# Mutating a nanobody against a Bacillaceae protein involved in ribonucleotide reduction

The target is a protein involved in ribonucleotide reduction, from Bacillaceae.

Target sequence: MLLVYMTITGNVKDFIERVDMKSHEINPTNPFHEVSEDYIVVVPSYENMITEEVSDFIDYKGNREHLLGFASSGNLNFDDLYCVNAKELSAKYSKPLIFTFEYAGTDKDLENFKKEVNKIAVSPINV

Starting nanobody, numbered sequentially along the chain: QVKLQESGGGLVQPGESLTLSCAVSVRDLGKFWLGWYRQAPGKQREMVASIAPGDGTNYLDSVKGRFTVSRDNTKNTVKLQMNSLKPEDTAIYYCNASSHEDNRFYDYWGQGTQVTVSS

The predicted pose of the binder on its target:
């Protein structure tokens, strides 16, 4: 399982580094990188342009066939902006938003994330 | 089990209005992120409008000023008022409700209602 991520404020990067799984950071100026394994996309909550770069990655070559789902950092104080990037991507690609965490996430969040990743890896779903 | 039921779709002329309604079978609608999505033939599903528990709203740029999302927590309904309809608004419109508990994200979809704006 590959974790593909994009980060703006560093919260997602901090989470990814602590999870210690194989990962790829989307380069916003060149998102066109082919992957050959199943992956989850991890994104920050609300930055507008990020969905474009993430979509460019997902739509590149065979990448869409390997997409299993999304996870999002968030801040519940954002209300209407809470996890909006991941919600839009989830709807666009019909893949589930499987996990949310506040800011950079706690150690418990890391343990729970690994469990949810294993579930979707065994039983992929569409939404 | 949360169920969503859309209604109010139909065939209209350009410039006309429609009101979509969604009945949501929950105890507390105010805890949900609620929204309307649409999918035209051959296109990917896109968010049209959303309303959050704190009443914050978001709109697709192409519908801003024409569409208004609202909710009624006593009737457990979400509405989309669609004014100045254009042929490019033709799509199946889906009601969506989502909630969050700890790390879990719960997402529920209606079956959709067709909106057709004649060209």
């Amino acid at each position: 399982m590959l974790l593909v991520y994009m980060t703006i404020t560093g919260n997602v990067k901090d989470f990814i580094e602590r999870v210690d799984m194989k990962s790829h950071e989307i380069n916003p100026t060149n998102p066109f990188h082919e992957v050959s394994e199943d992956y989850i996309v991890v994104v920050p909550s609300y930055e507008n342009m990020i969905t474009e770069e993430v979509s460019d990655f997902i739509d590149y070559k065979g990448n869409r066939e390997h997409l299993l789902g999304f996870a999002s950092s968030g801040n519940l104080n954002f209300d209407d902006l809470y996890c909006v990037n991941a919600k839009e991507l989830s709807a666009k690609y019909s893949k589930p938003l499987i996990f949310t965490f506040e800011y950079a996430g706690t150690d418990k969040d890391l343990e729970n994330f690994k469990k949810e990743v294993n579930k979707i890896a065994v039983s992929p779903i569409n939404v | 089990q949360v169920k969503l039921q859309e209604s109010g779709g139909g065939l209209v002329q350009p410039g006309e209005s429609l009101t979509l309604s969604c009945a949501v079978s929950v105890r507390d609608l105010g805890k949900f992120w609620l929204g309307w999505y649409r999918q035209a033939p051959g296109k990917q599903r896109e968010m049209v409008a959303s309303i959050a528990p704190g009443d914050g709203t978001n709109y697709l740029d192409s519908v801003k000023g024409r569409f208004t999302v609202s909710r009624d927590n006593t009737k457990n309904t979400v509405k989309l008022q669609m004014n100045s309809l254009k042929p490019e608004d033709t799509a199946i419109y889906y009601c969506n409700a989502s909630s969050h508990e700890d790390n879990r994200f719960y997402d529920y979809w209606g079956q959709g209602t067709q909106v057709t704006v004649s060209s």

All structures and changes in binding described here are computed, and none has been checked by experiment.

## 1. Gly54Pro + Asn103Phe

In the binder's CDR2, the Gly54 backbone hydrogen-bonds to target Asp79. In CDR3, Asn103 rests against target Phe99 and hydrogen-bonds to Asp109, Asn112 and the backbone of Thr100.

The mutant comes out far behind the starting design in the prediction, with no reliable binding pose. Proline lacks a backbone NH and phenylalanine lacks asparagine's polar amide, so either could be responsible.

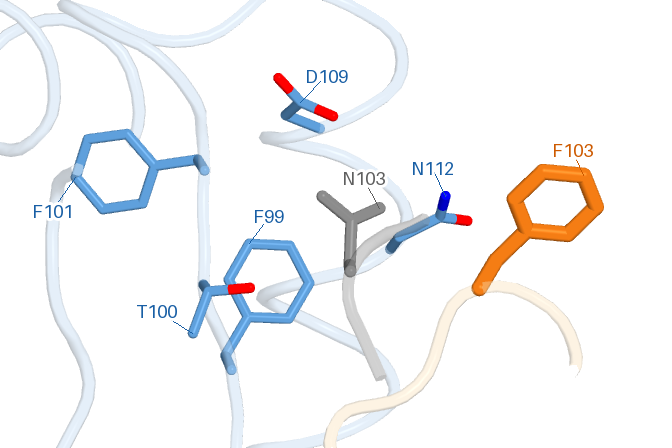
Asn103Phe overlaid on the earlier pose, with the old side chain gray, the new one orange and target residues, including Phe99, Thr100, Asp109 and Asn112, blue. In every panel, a dashed line is a polar contact in that particular model; the text goes by what most predictions agree on, which may be fewer bonds.

## 2. Arg104Val

Arg104, in CDR3, has no consistent partner on the target. Valine here is expected to reduce affinity sharply, and the nanobody cannot be placed with confidence. The contacts do not explain this loss.

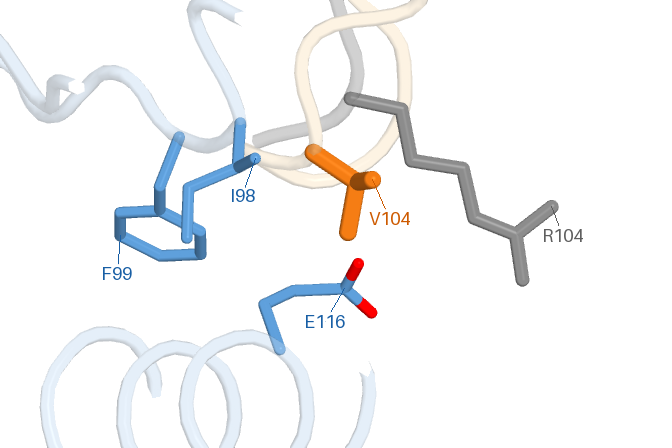
Arg104Val near target Ile98, Phe99 and Glu116.

## 3. Ser98Phe

Binder Ser98, also in CDR3, only grazes target Lys87. With phenylalanine, the modelled interface deteriorates badly. No dependable pose emerges, perhaps because the ring needs more room than this position offers.

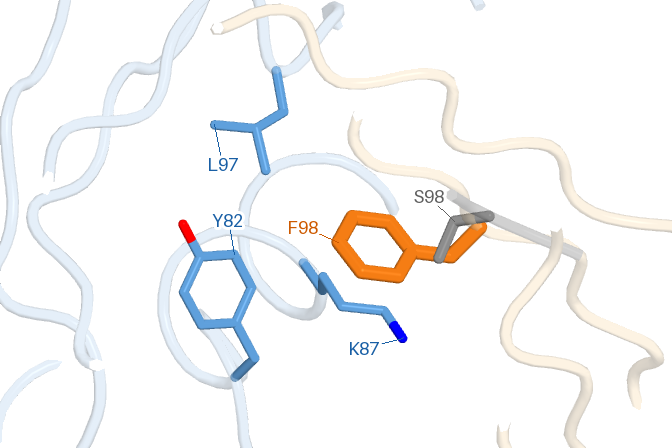
Ser98Phe with target Tyr82, Lys87 and Leu97.

## 4. Ala52Glu

Ala52 of CDR2 sits against target Asp79 and Asp80. The prediction puts this mutant far behind, with its placement uncertain. A longer, negatively charged side chain beside these aspartates probably brings both crowding and repulsion.

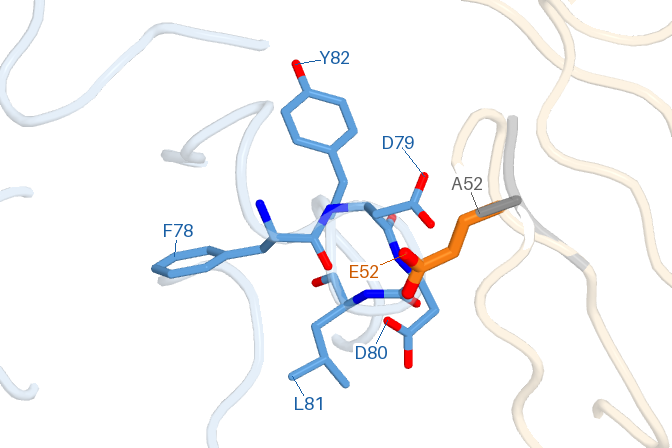
Ala52Glu overlaid on the earlier pose, beside target Asp79, Asp80 and their neighbours.

## 5. Gly56Asn + His100Val

The backbone of Gly56, in CDR2, hydrogen-bonds to target Asp79. His100, in CDR3, both packs against and hydrogen-bonds to target Tyr82 and Thr100.

Together the mutations are expected to reduce affinity, and they leave no trustworthy pose. Losing glycine's flexibility or histidine's polar ring could each matter, but the pair cannot separate them.

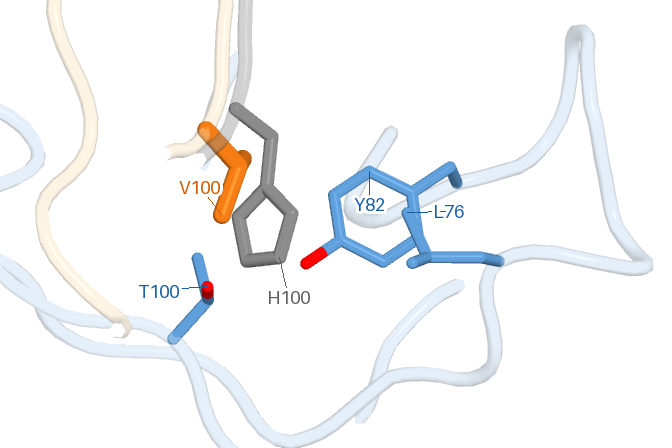
His100Val with target Leu76, Tyr82 and Thr100.

## 6. Asp102Gly

Asp102, in CDR3, makes only glancing contact with target Thr100. The mutant comes out ahead in the prediction and becomes the working design.

Glycine touches the target just as lightly, so the contacts offer no explanation. Its backbone freedom may help the loop turn while neighbouring Asn103 stays against the target's strand.

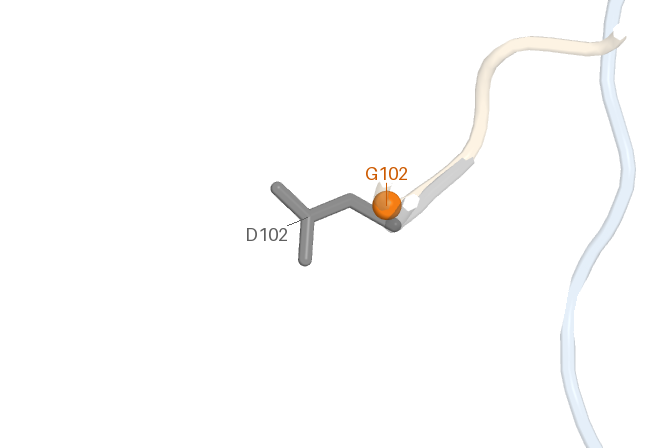
Asp102Gly, with no target residue near enough to draw.

## 7. Phe105Val

Phe105 of CDR3 lies against Lys87, on a target helix, and Leu97, in a target loop. The modelled interface improves with valine, which is carried forward.

Val105 keeps target Leu97 and exchanges Lys87 for Phe99, while binder Ser98 gains a hydrogen bond to that lysine. The compact side chain probably fits this hydrophobic patch better and frees the lysine for a polar partner.

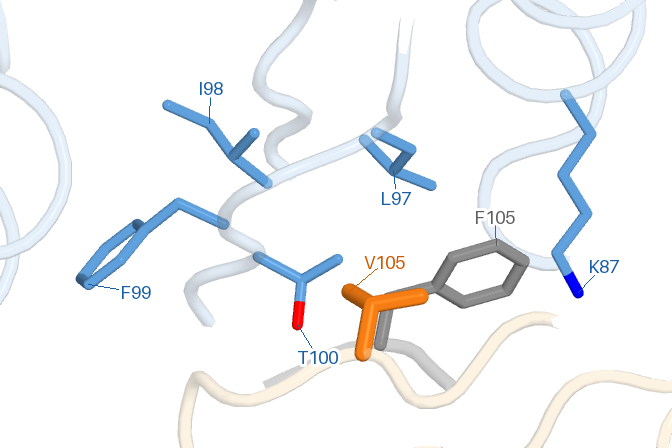
Phe105Val among target Lys87, Leu97, Ile98, Phe99 and Thr100.

## 8. Arg104Val

In the current working design, binder Arg104 lies near another positive charge, target Lys119. This time valine leaves predicted affinity essentially unchanged, and arginine stays.

Val104 finds no lasting contact, though binder His100 now leans on target Lys87. Relief of repulsion may offset whatever arginine contributes. The contrast with mutant 2 suggests that the mutation's cost depends on the surrounding loop.

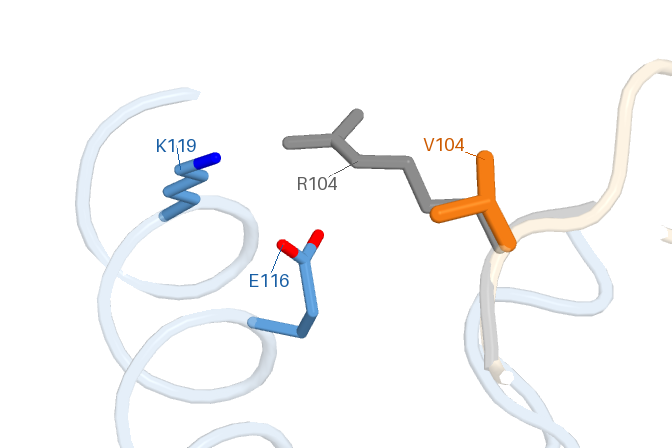
Arg104Val beside target Glu116 and Lys119.

## 9. Asn103Gly

Binder Asn103 pairs with the target's strand backbone at Thr100, touches Phe99, and hydrogen-bonds to Asp109 and Asn112 on a target helix. Glycine is expected to reduce affinity greatly.

No convincing pose remains. This single mutation points to asparagine as an anchor, probably because its amide ties CDR3 to both strand and helix.

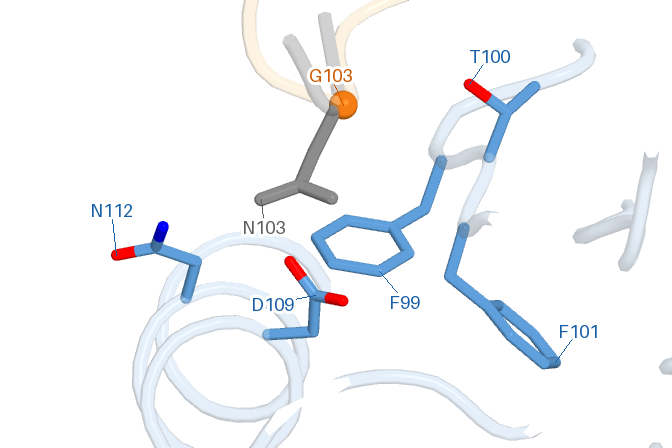
Asn103Gly overlaid on the earlier pose, with target Phe99, Thr100, Asp109 and Asn112.

## 10. Thr57Ser

Thr57, in CDR2, just brushes target Asp80. The mutant comes out about level in the prediction and is not kept.

Serine makes the same faint contact, so the threonine methyl seems dispensable. Elsewhere, binder Val105 slips off target Phe99 at no evident cost.

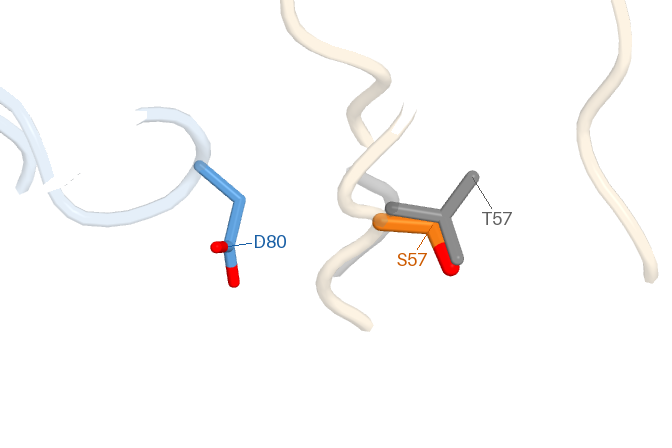
Thr57Ser next to target Asp80.

## 11. Ala52His

Binder Ala52 nestles against target Asp79 and Asp80. With histidine, the modelled interface deteriorates.

His52 contacts target Asp80 and hydrogen-bonds to its backbone. However, binder Trp33 in CDR1 loses target Leu76, and both Trp33 and Gly54 lose their hydrogen bonds to target Asp79. As with glutamate, size is a likely problem: the new bond comes at the expense of its neighbours.

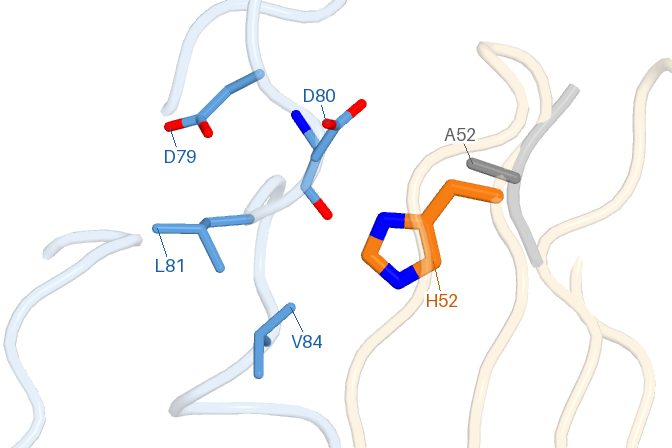
Ala52His with target Asp79, Asp80, Leu81 and Val84.

## 12. Asn58Tyr + Ser98Thr

Asn58 of CDR2 scarcely reaches target Asp80 and Leu81, while binder Ser98 hydrogen-bonds to target Lys87. The pair is expected to enhance affinity, and both mutations enter the working design.

Tyr58 lies across target Leu81 and Val84 and hydrogen-bonds to Glu88, whereas Thr98 only skims Lys87. Binder Trp33 gains packing against target Asp79, as does framework Arg45 against target Ala91. Binder Gly56 gives up its bond to Asp79, and Val105 its contact with Phe99.

Tyrosine plausibly suits this helical surface, offering a ring to the nonpolar residues and a hydroxyl to the carboxylate. Neither mutation is tested alone, however, so the gain belongs to the pair.

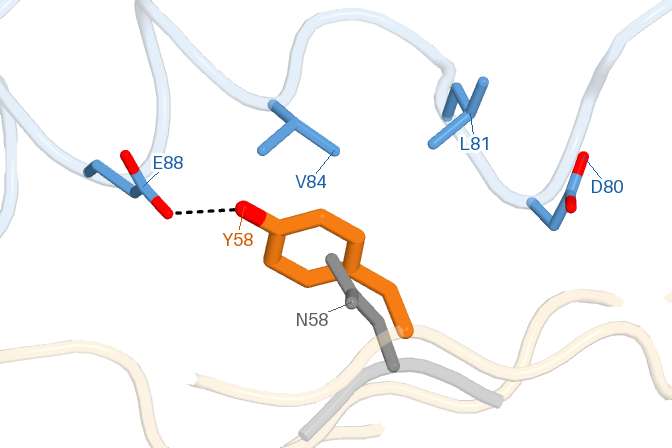
Asn58Tyr with target Asp80, Leu81, Val84 and Glu88.

## 13. Pro53Tyr

Pro53, in CDR2, has marginal contact with target Asp79. Tyrosine falls far behind in the prediction.

The ring merely grazes target Leu76 and Asn77. Binder Trp33 shifts onto target Val84 and Lys87, losing Leu76 and its hydrogen bond to Asp79, and binder Ala52 also leaves that aspartate. Proline may maintain a loop shape that seats these neighbours.

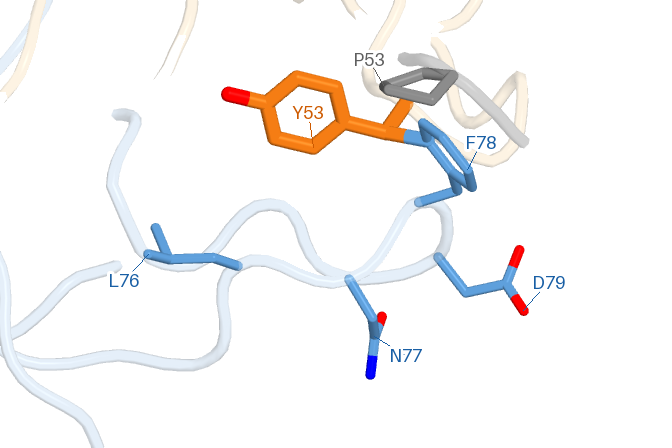
Pro53Tyr near target Leu76, Asn77, Phe78 and Asp79.

## 14. Gly102Ser

Binder Gly102 lies just within reach of target Thr100. Serine is expected to reduce affinity, although the contacts do not change. Since glycine outperforms both aspartate and uncharged serine, backbone conformation is a likelier explanation than charge alone.

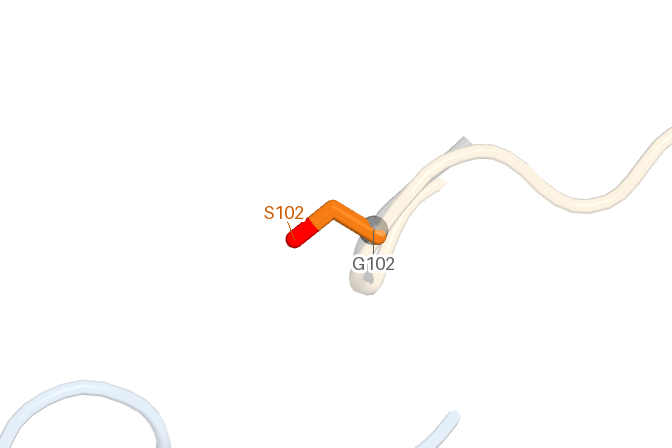
Gly102Ser, with no target residue within drawing distance.

## 15. Gly56Pro

Binder Gly56 now touches target Asp80 only lightly. The modelled interface deteriorates when proline takes its place.

Pro56 packs against that aspartate, but binder Trp33 and Ala52 lose their packing against target Asp79, and Gly54 loses its hydrogen bond there. The rigid ring probably distorts the CDR2 turn.

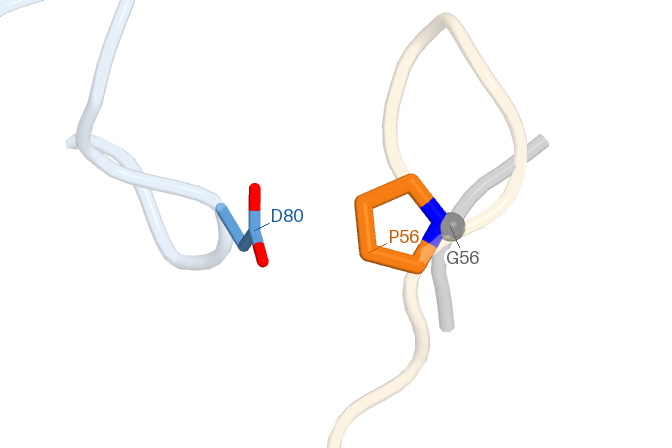
Gly56Pro beside target Asp80.

## 16. Val105Trp

Binder Val105 rests on target Leu97. The tryptophan mutant comes out far behind in the prediction.

Its indole reaches target Tyr82, Lys87 and Thr100 as well as Leu97. Meanwhile, binder His100 loses its packing against target Tyr82, binder Tyr58 leaves target Leu81, and binder Trp33 trades packing at target Asp79 for Lys87. The large ring appears to make its contacts by displacing others.

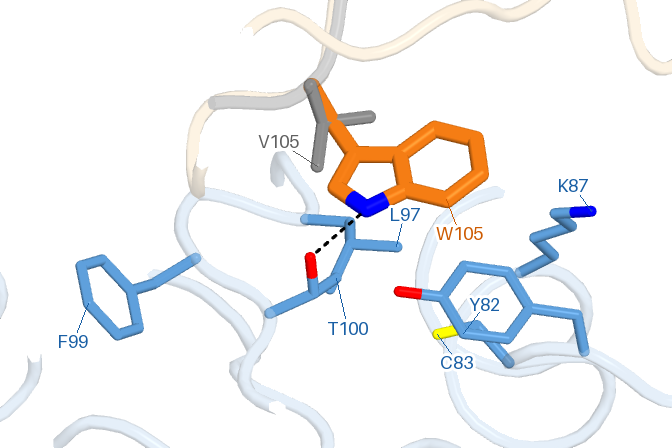
Val105Trp among target Tyr82, Lys87, Leu97, Phe99 and Thr100.

## 17. Val105Ser

The same binder valine, against target Leu97, now becomes serine. This is expected to reduce affinity substantially.

Ser105 still meets the leucine, while binder Trp33 loses its packing against target Asp79. A small polar side chain probably covers the hydrophobic patch poorly, so avoiding bulk is not enough.

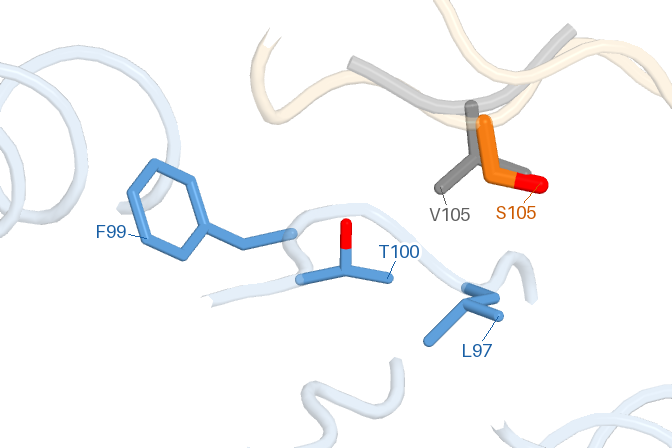
Val105Ser with target Leu97, Phe99 and Thr100.

## The final design and what the target favors

The best design is mutant 12, carrying Asn58Tyr + Ser98Thr + Asp102Gly + Phe105Val. It comes out far ahead of the starting nanobody in the prediction, with a confidently modelled interface.

Final sequence: QVKLQESGGGLVQPGESLTLSCAVSVRDLGKFWLGWYRQAPGKQREMVASIAPGDGTYYLDSVKGRFTVSRDNTKNTVKLQMNSLKPEDTAIYYCNATSHEGNRVYDYWGQGTQVTVSS

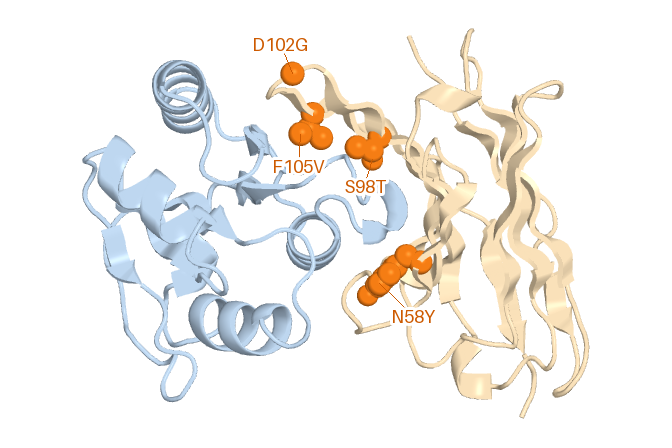
The final complex, with the target pale blue, the binder pale orange and the side chains that differ from the start as orange spheres.

Around target Asp79, the predictions favor preserving the fit of binder Trp33, which also covers target Leu76 and Tyr82. In CDR2, that means keeping the small Ala52, Pro53 and the glycines at 54 and 56. Binder Tyr58, favored together with Thr98, extends the interface to target Leu81, Val84 and Glu88. Framework Tyr37, Gln44, Arg45 and Met47 meet the target helix from Lys87 to Lys92, although they, like Trp33, are never varied.

In CDR3, the predictions favor a flexible glycine at 102, asparagine's hydrogen bonding at 103, and a compact hydrophobic side chain at 105 against target Leu97. Binder His100 packs against target Tyr82 and hydrogen-bonds to Lys87. Binder Arg104 forms a salt bridge with target Glu116 but remains near Lys119, and its importance seems to depend on the rest of the loop.

The models disfavor bulk or negative charge at binder position 52, aromatic rings at 53 and 98, proline at 56, and either a large ring or a small polar group at 105. A new contact is unlikely to help if it costs the existing hold on target Asp79.